# Fitting an antibody to the strands and loops of a cupin domain

How can an antibody cover a surface where greasy side chains, charged groups and exposed backbone lie side by side? Burying the first is usually favorable, but the others give up water and need new partners. This is the problem posed by a site on a cupin type-2 domain-containing protein from Pseudomonadota.

Target sequence: MALPHAQSGEVASVRPLGAQLAGATTSAILKAGQLEVMRVVLPAGKAMREHQTQGEATVQCLEGAVEFHAGESVQLMQPGDFVHLAPRSPHALKAVKDSSVLLTICLVPG

Starting antibody Fv: VH: QVQLVQSGAEVKKPGASVKVSCKAFGYTFTDYYIHWVRQAPGQGLEWVGWINLKKGETNYAQKFQGRVTMTRDTSISTAYMELSRLRSDDTAVYYCARDRKGPPALDIWGQGTMVTVSS VL: DIQMTQSPSSVSASVGDRVTIACRASESISNALNWYQQRPGKAPQLLIYAADTLHSGVPSRFSGSGSGTDFTLTINSLQPEDFATYYCQQSMYDTSTFGGGTKLEIK

Modelled complex:
Amino acid sequence: MALPHAQSGEVASVRPLGAQLAGATTSAILKAGQLEVMRVVLPAGKAMREHQTQGEATVQCLEGAVEFHAGESVQLMQPGDFVHLAPRSPHALKAVKDSSVLLTICLVPG
Amino acid sequence: QVQLVQSGAEVKKPGASVKVSCKAFGYTFTDYYIHWVRQAPGQGLEWVGWINLKKGETNYAQKFQGRVTMTRDTSISTAYMELSRLRSDDTAVYYCARDRKGPPALDIWGQGTMVTVSS
Amino acid sequence: DIQMTQSPSSVSASVGDRVTIACRASESISNALNWYQQRPGKAPQLLIYAADTLHSGVPSRFSGSGSGTDFTLTINSLQPEDFATYYCQQSMYDTSTFGGGTKLEIK
């Protein structure tokens, strides 16, 4: 069952899932007219393949540790680390240990 | 023109190995990943794995871990999939397919290679 | 692994009909959903990638929609050459998964 999306003005938590991370799956926190926000869950060794968004995006490591790949560059993200992505910037994530990340995407028209 | 051409049909006994080739034409071979996908008679598509043709890095579906090996020879623009310890339920058409740049998708497919495993 | 569930498993329709095929992911995959067409005896061919983007050369009667877990392939004004099996595929993660397929039969 998908989690309900947060409504305008409704407080949603993006705190680390902690012990609940092992049973969690990737879910949308909200999708509105201009923004989509997701918690991406990556068990150790699992990767999110290289892709890109039409609009700007941010990735924030919430728990665990993930490699952020852009072109040939690889940077380790730890909890609290944050990266901004210009429009149509190819990127990938690879979990070093059980992780969740917050992905925020600017939704632009066509 | 851009295409992937696969080796011919194989008939194998249980316990044997098979190595299927996939030769690329019309594009820069090492710029793309190659995926392998199989289809048993009358069944759907099943992903086997991919190979990064530039680096040689591979990733296999858990079901095939330990039995499949994907390799390539960049000098002849050819990818290979070898499946060992064959069983009758490995009987399938095996496809190679190119992963597009940008959003991932399999945009060019080989014609398929029938592998039949029977005693 | 992510389970991809297609429905219906088969559908019978006439030339000119509008046909809709559904695909559901067991967890959110954002827009990382592709659609393939496989005509009898042929290799699959890419129709749609990134949920709603038509691959080069694909007729405009094909369209895709959806994000997250629920996706739809729509064929407007079905043609005789559209008789085929259609597969969805998630491409968000380093492992990939196909749906079970939907066979489209033309009366």

None of these binders was made or assayed; all structures and outcomes are computed. HC and LC mark the antibody's heavy and light chains, and numbering is sequential along each chain. Each mutant is compared with the parent sequence, meaning the best design so far.

## HC Asp99Asn

Is predicted binding diminished in the HC Asp99Asn mutant? No, it is about the same.

In CDR-H3, HC Asp99 forms a salt bridge with target Arg49. The similarly sized but neutral asparagine only grazes that arginine, while HC Pro104 picks up contact with target His51. The charge therefore seems dispensable, but with nothing gained, aspartate stays.

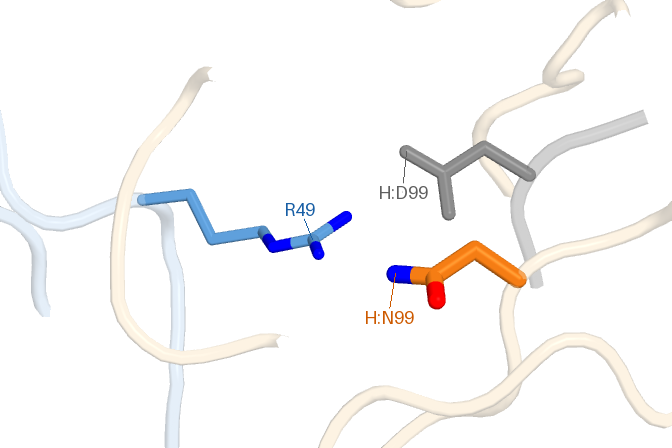
HC Asp99Asn beside target Arg49, with the old side chain gray, the new one orange and the target blue. These views use one predicted model apiece and draw its polar contacts as dashes; the discussion ignores those that don't recur across predictions.

## LC Met92Phe

Would the antibody be expected to bind better or worse after LC Met92Phe? Far better.

In CDR-L3, methionine rests against target Val40 and Met48. Phenylalanine keeps these contacts and the backbone hydrogen bond to target Arg49, and also reaches target Thr26 and Met38. Nearby, LC Ser30 gains a hydrogen bond to target Glu36. The rigid ring probably fills this largely nonpolar patch more fully than a flexible chain can. The swap is carried forward.

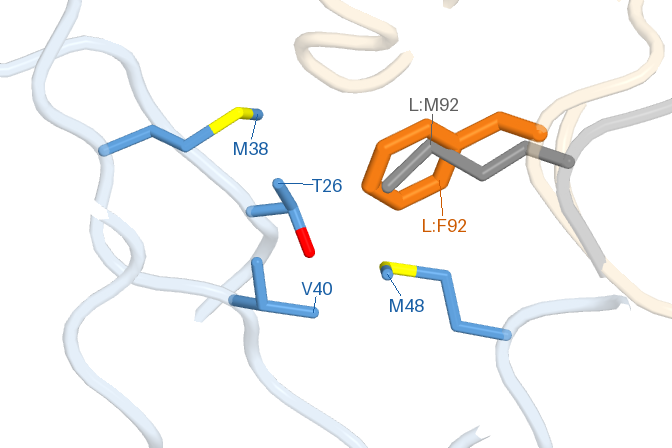
LC Met92Phe with target Thr26, Met38, Val40 and Met48.

## LC Asp94Tyr

If you tried LC Asp94Tyr, what outcome would you anticipate? A decline in predicted binding.

This CDR-L3 aspartate lies against target Ala47, their backbones joined by a hydrogen bond. Tyrosine preserves that arrangement and extends to target Met48 and Arg49, while LC Glu27 gains a hydrogen bond and packing with target Thr26. The added contacts apparently cannot offset the ring's bulk or the loss of negative charge near an arginine. Aspartate is retained.

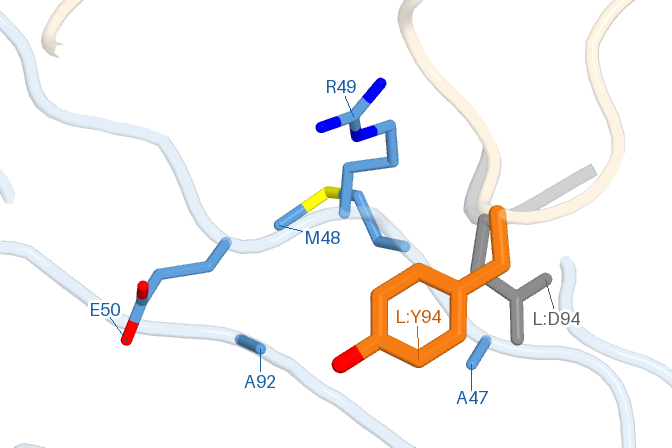
LC Asp94Tyr with target Ala47, Met48, Arg49 and Glu50.

## LC Asp94Phe

In modelled binding, is LC Asp94Phe an improvement or a regression over the parent sequence? A regression.

Like tyrosine, phenylalanine holds on to target Ala47 and adds target Met48 and Arg49. Framework residue LC Ser67 also settles against target Lys31. Since both rings do worse than aspartate, tyrosine's hydroxyl is unlikely to be the trouble. The swap is dropped.

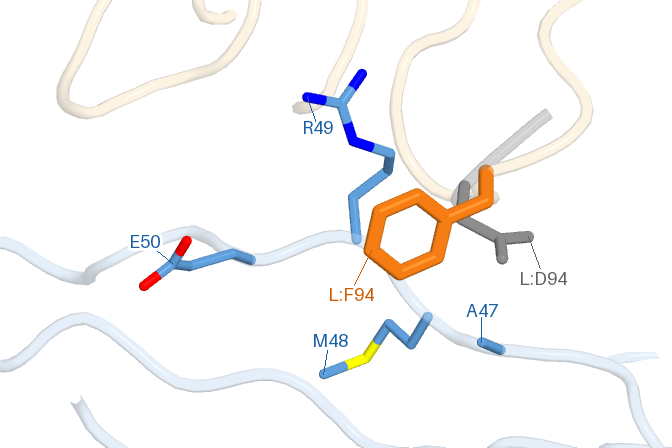
LC Asp94Phe with target Ala47, Met48, Arg49 and Glu50.

## LC Asp94Gly

Might LC Asp94Gly make this antibody a weaker binder? Yes, it is predicted to be weaker.

Glycine keeps the backbone bond to target Ala47 but no longer packs against it. Elsewhere, HC Lys55 loses a salt bridge to target Glu72, although HC Pro104 and LC Ser67 gain contacts. Bulk alone thus cannot explain this position. Aspartate's charge or compact shape probably contributes, and it remains in place.

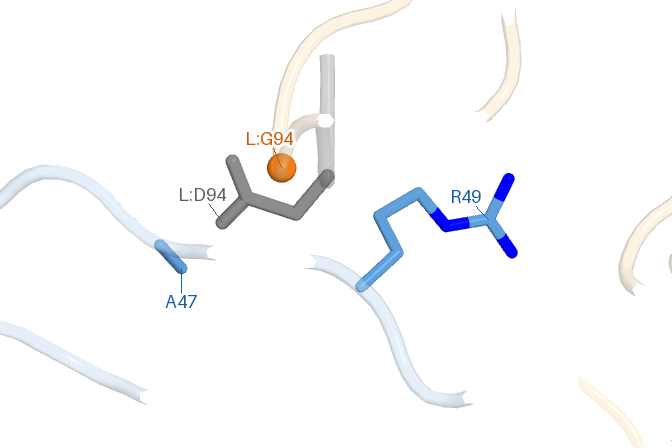
LC Asp94Gly with target Ala47 and Arg49.

## HC Pro104Asp

Does HC Pro104Asp diminish binding to the target? No, computed binding is undiminished, at about the same level.

This CDR-H3 proline leans on target Arg49. Aspartate does too, and adds a salt bridge. The arginine already pairs with HC Asp99, so another carboxylate may barely repay the cost of shedding its water. The parent sequence is unchanged.

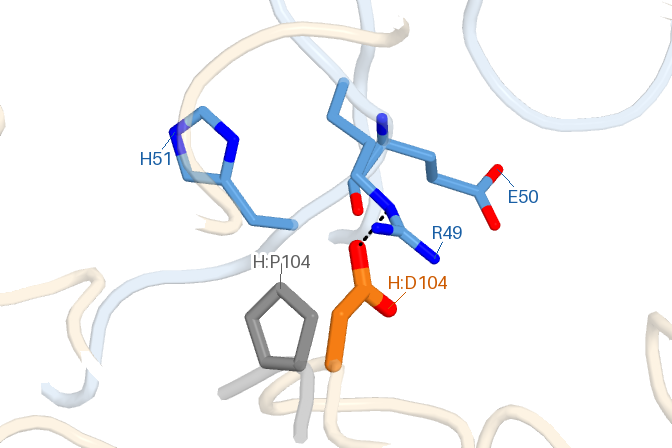
HC Pro104Asp with target Arg49, Glu50 and His51.

## LC Tyr93Phe

After LC Tyr93Phe, would the antibody bind better or worse? Better, by prediction.

The CDR-L3 tyrosine lies against target Leu42 and Lys46 and hydrogen-bonds to target Thr26. Phenylalanine keeps the packing without that bond, and neighboring LC Phe92 also loses touch with target Thr26. These losses do not explain the gain. Possibly the hydroxyl costs more to bury than its bond returns. This mutant becomes the parent sequence.

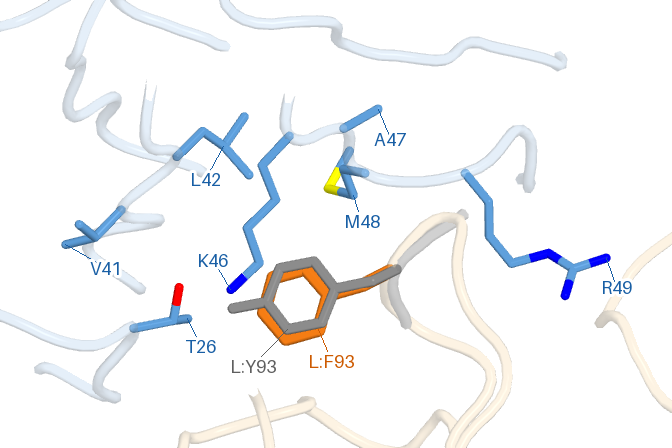
LC Tyr93Phe with nearby target residues, including Thr26, Leu42 and Lys46.

## HC Pro104Ser

What would you anticipate from trying HC Pro104Ser? Essentially no change in predicted binding.

In this parent sequence, proline touches target Arg49 and His51. Serine trades that packing for a hydrogen bond to the arginine, which also gains bonds to the backbones of LC Phe93 and LC Thr95. The exchange appears to be roughly even, and proline stays.

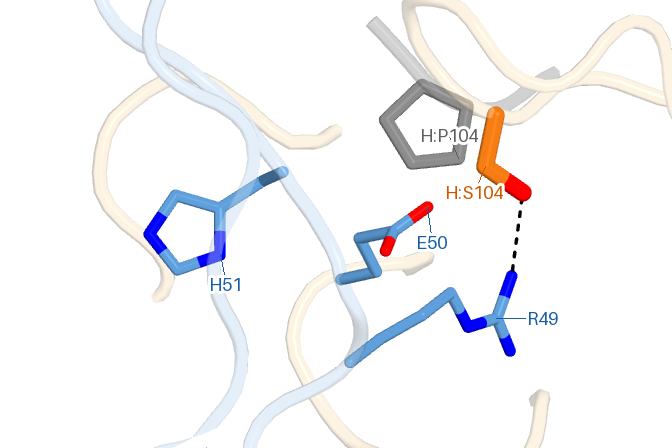
HC Pro104Ser with target Arg49, Glu50 and His51.

## LC Asp94Phe beside LC Phe93

With LC Phe93 now in place, is LC Asp94Phe an improvement or a regression? A large regression in computed binding.

The ring again keeps aspartate's contacts with target Ala47 and spreads onto target Met48 and Arg49. Changing its neighbor does not rescue it, which supports a preference for a small acidic residue here. The contacts do not show why the penalty is larger. The swap is discarded.

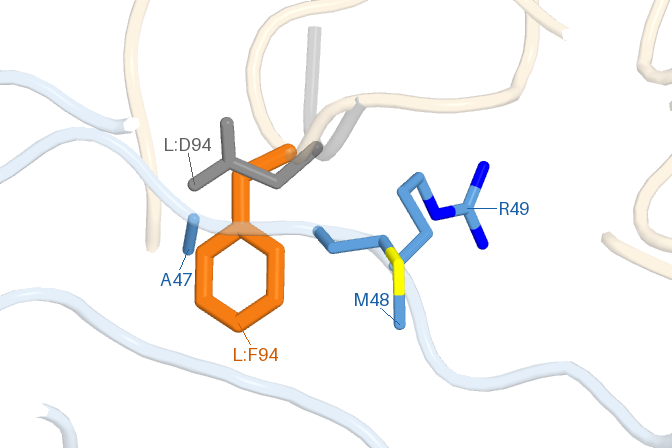
LC Asp94Phe with target Ala47, Met48 and Arg49.

## HC Asp99Glu

Can you tell whether HC Asp99Glu makes a weaker binder? Yes, a weaker one is predicted.

Both acids form a salt bridge with target Arg49, so the contacts offer no explanation. Given that asparagine is tolerated in the starting design, length may matter more than charge, with glutamate's extra methylene fitting awkwardly. Aspartate is kept.

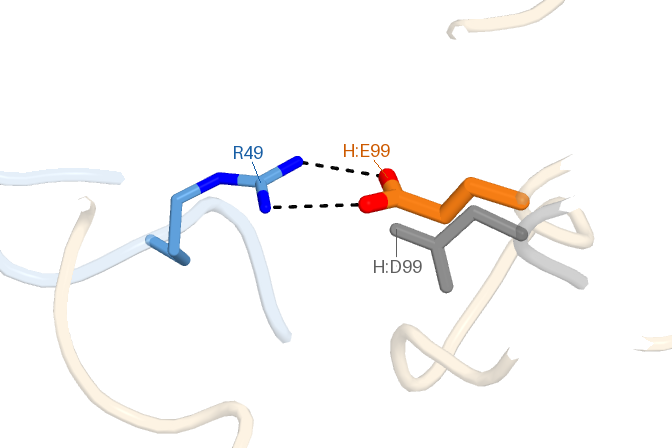
HC Asp99Glu with target Arg49.

## HC Gly102Tyr

Is binding diminished in the HC Gly102Tyr mutant? No; it is predicted to be enhanced.

Lacking a side chain, this CDR-H3 glycine scarcely reaches target Gln52. Tyrosine lies across target loop residues Glu50, His51, Gln52 and Pro90, and hydrogen-bonds to the glutamate. A broad ring with a polar tip plausibly suits this mostly polar surface, covering it while offering a bonding partner. The swap joins the parent sequence.

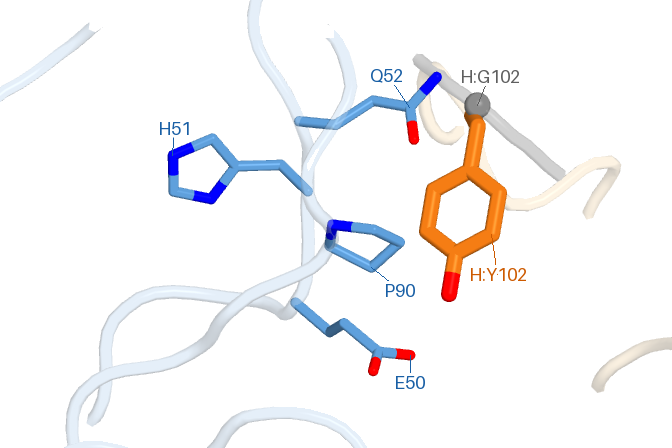
HC Gly102Tyr with target Glu50, His51, Gln52 and Pro90.

## HC Pro104Asn

Would binding be better or worse after HC Pro104Asn? Neither; it is expected to be similar.

Asparagine rests on target Arg49 as proline does. With aspartate and serine also tolerated, the loop seems not to depend on proline's rigid ring. None offers an advantage, so proline remains.

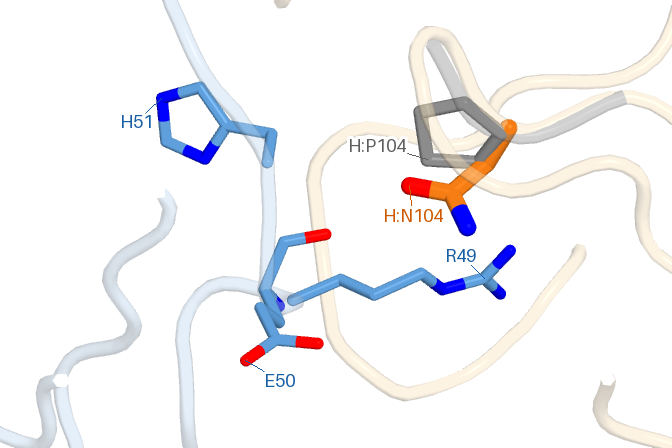
HC Pro104Asn with target Arg49, Glu50 and His51.

## LC Phe92Tyr

If you tried LC Phe92Tyr, what would you expect? A decline in modelled binding.

Phenylalanine contacts target Met38, Val40 and Met48. Tyrosine keeps only the last of these, plus the backbone bond to target Arg49. A new contact between HC Tyr33 and that arginine is evidently not enough to compensate. The hydroxyl probably suits the nonpolar patch poorly and displaces the ring. Phenylalanine stays.

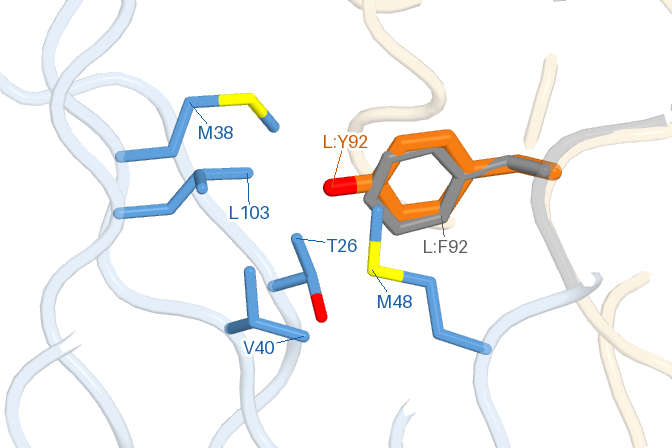
LC Phe92Tyr with target Thr26, Met38, Val40, Met48 and Leu103.

## LC Ser30Leu

Is LC Ser30Leu an improvement or a regression over the parent sequence? A regression in predicted binding.

This CDR-L1 serine hydrogen-bonds to target Glu36 and touches target Met38. Leucine contacts both and reaches target Ile105, but cannot make the bond, likely leaving a carboxylate against hydrocarbon. HC Tyr102 also loses contact with target His51, and LC Phe92 with target Met38. Serine is retained.

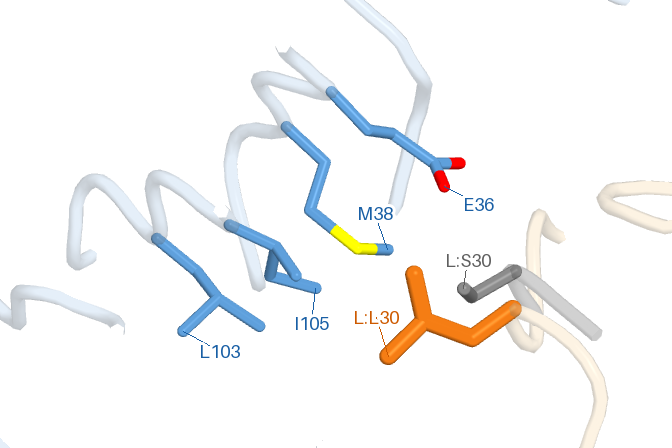
LC Ser30Leu with target Glu36, Met38, Leu103 and Ile105.

## LC Ser28Phe

Might LC Ser28Phe weaken the antibody's hold on the target? Yes, it is computed to be weaker.

Also in CDR-L1, serine sits against target Thr26 and Ser27, sharing a backbone hydrogen bond with the threonine. Phenylalanine keeps all this and adds target Ala28 and Met38. However, LC Glu27 loses a hydrogen bond to target Thr26, and LC Ser30 loses contact with target Met38. The ring seems to crowd its neighbors, and it is not kept.

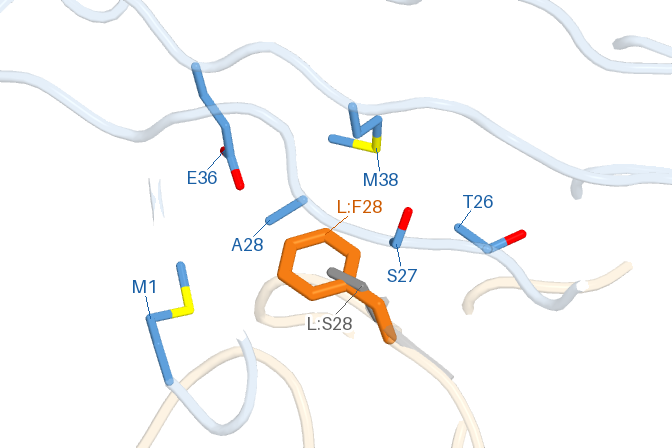
LC Ser28Phe with nearby target residues, including Thr26, Ser27, Ala28 and Met38.

## What this target wants from a binder

The best design overall combines HC Gly102Tyr with LC Met92Phe/Tyr93Phe. It is predicted to bind far better than the start, and its interface is modelled with confidence.

Final sequence: VH: QVQLVQSGAEVKKPGASVKVSCKAFGYTFTDYYIHWVRQAPGQGLEWVGWINLKKGETNYAQKFQGRVTMTRDTSISTAYMELSRLRSDDTAVYYCARDRKYPPALDIWGQGTMVTVSS VL: DIQMTQSPSSVSASVGDRVTIACRASESISNALNWYQQRPGKAPQLLIYAADTLHSGVPSRFSGSGSGTDFTLTINSLQPEDFATYYCQQSFFDTSTFGGGTKLEIK

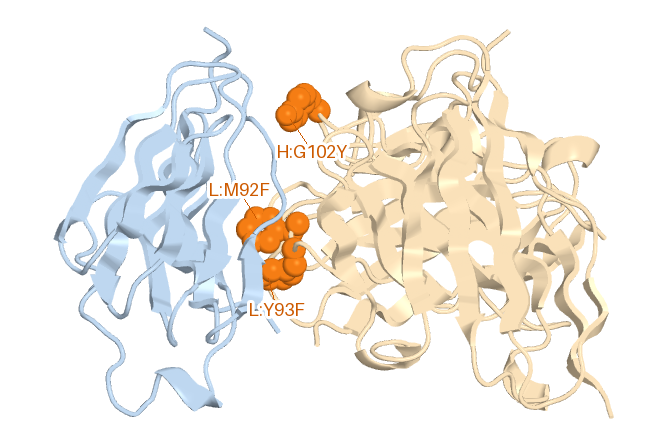
The final complex, with the target pale blue, the antibody pale orange and the side chains that differ from the start as orange spheres.

The predictions favor aromatic rings matched to their surroundings. Phenylalanine suits LC position 92, against target Met38, Val40 and Met48, and LC position 93, against target Leu42 and Lys46. Tyrosine suits HC position 102, on the polar loop around target Glu50. Backbone hydrogen bonds from CDR-L1 and CDR-L3 to target Thr26, Ala47 and Arg49 frame this packing.

Around the rings, the predictions favor short polar side chains: LC Ser28, LC Ser30 facing target Glu36, LC Asp94, and aspartate or asparagine at HC position 99. HC position 104 accepts several small residues.

They disfavor bulky hydrophobic groups at LC positions 28 and 30, an aromatic ring or glycine at LC position 94, tyrosine at LC position 92, and the longer acid at HC position 99. Extra contact is a poor guide to predicted binding here when it comes at the expense of a well-placed polar residue.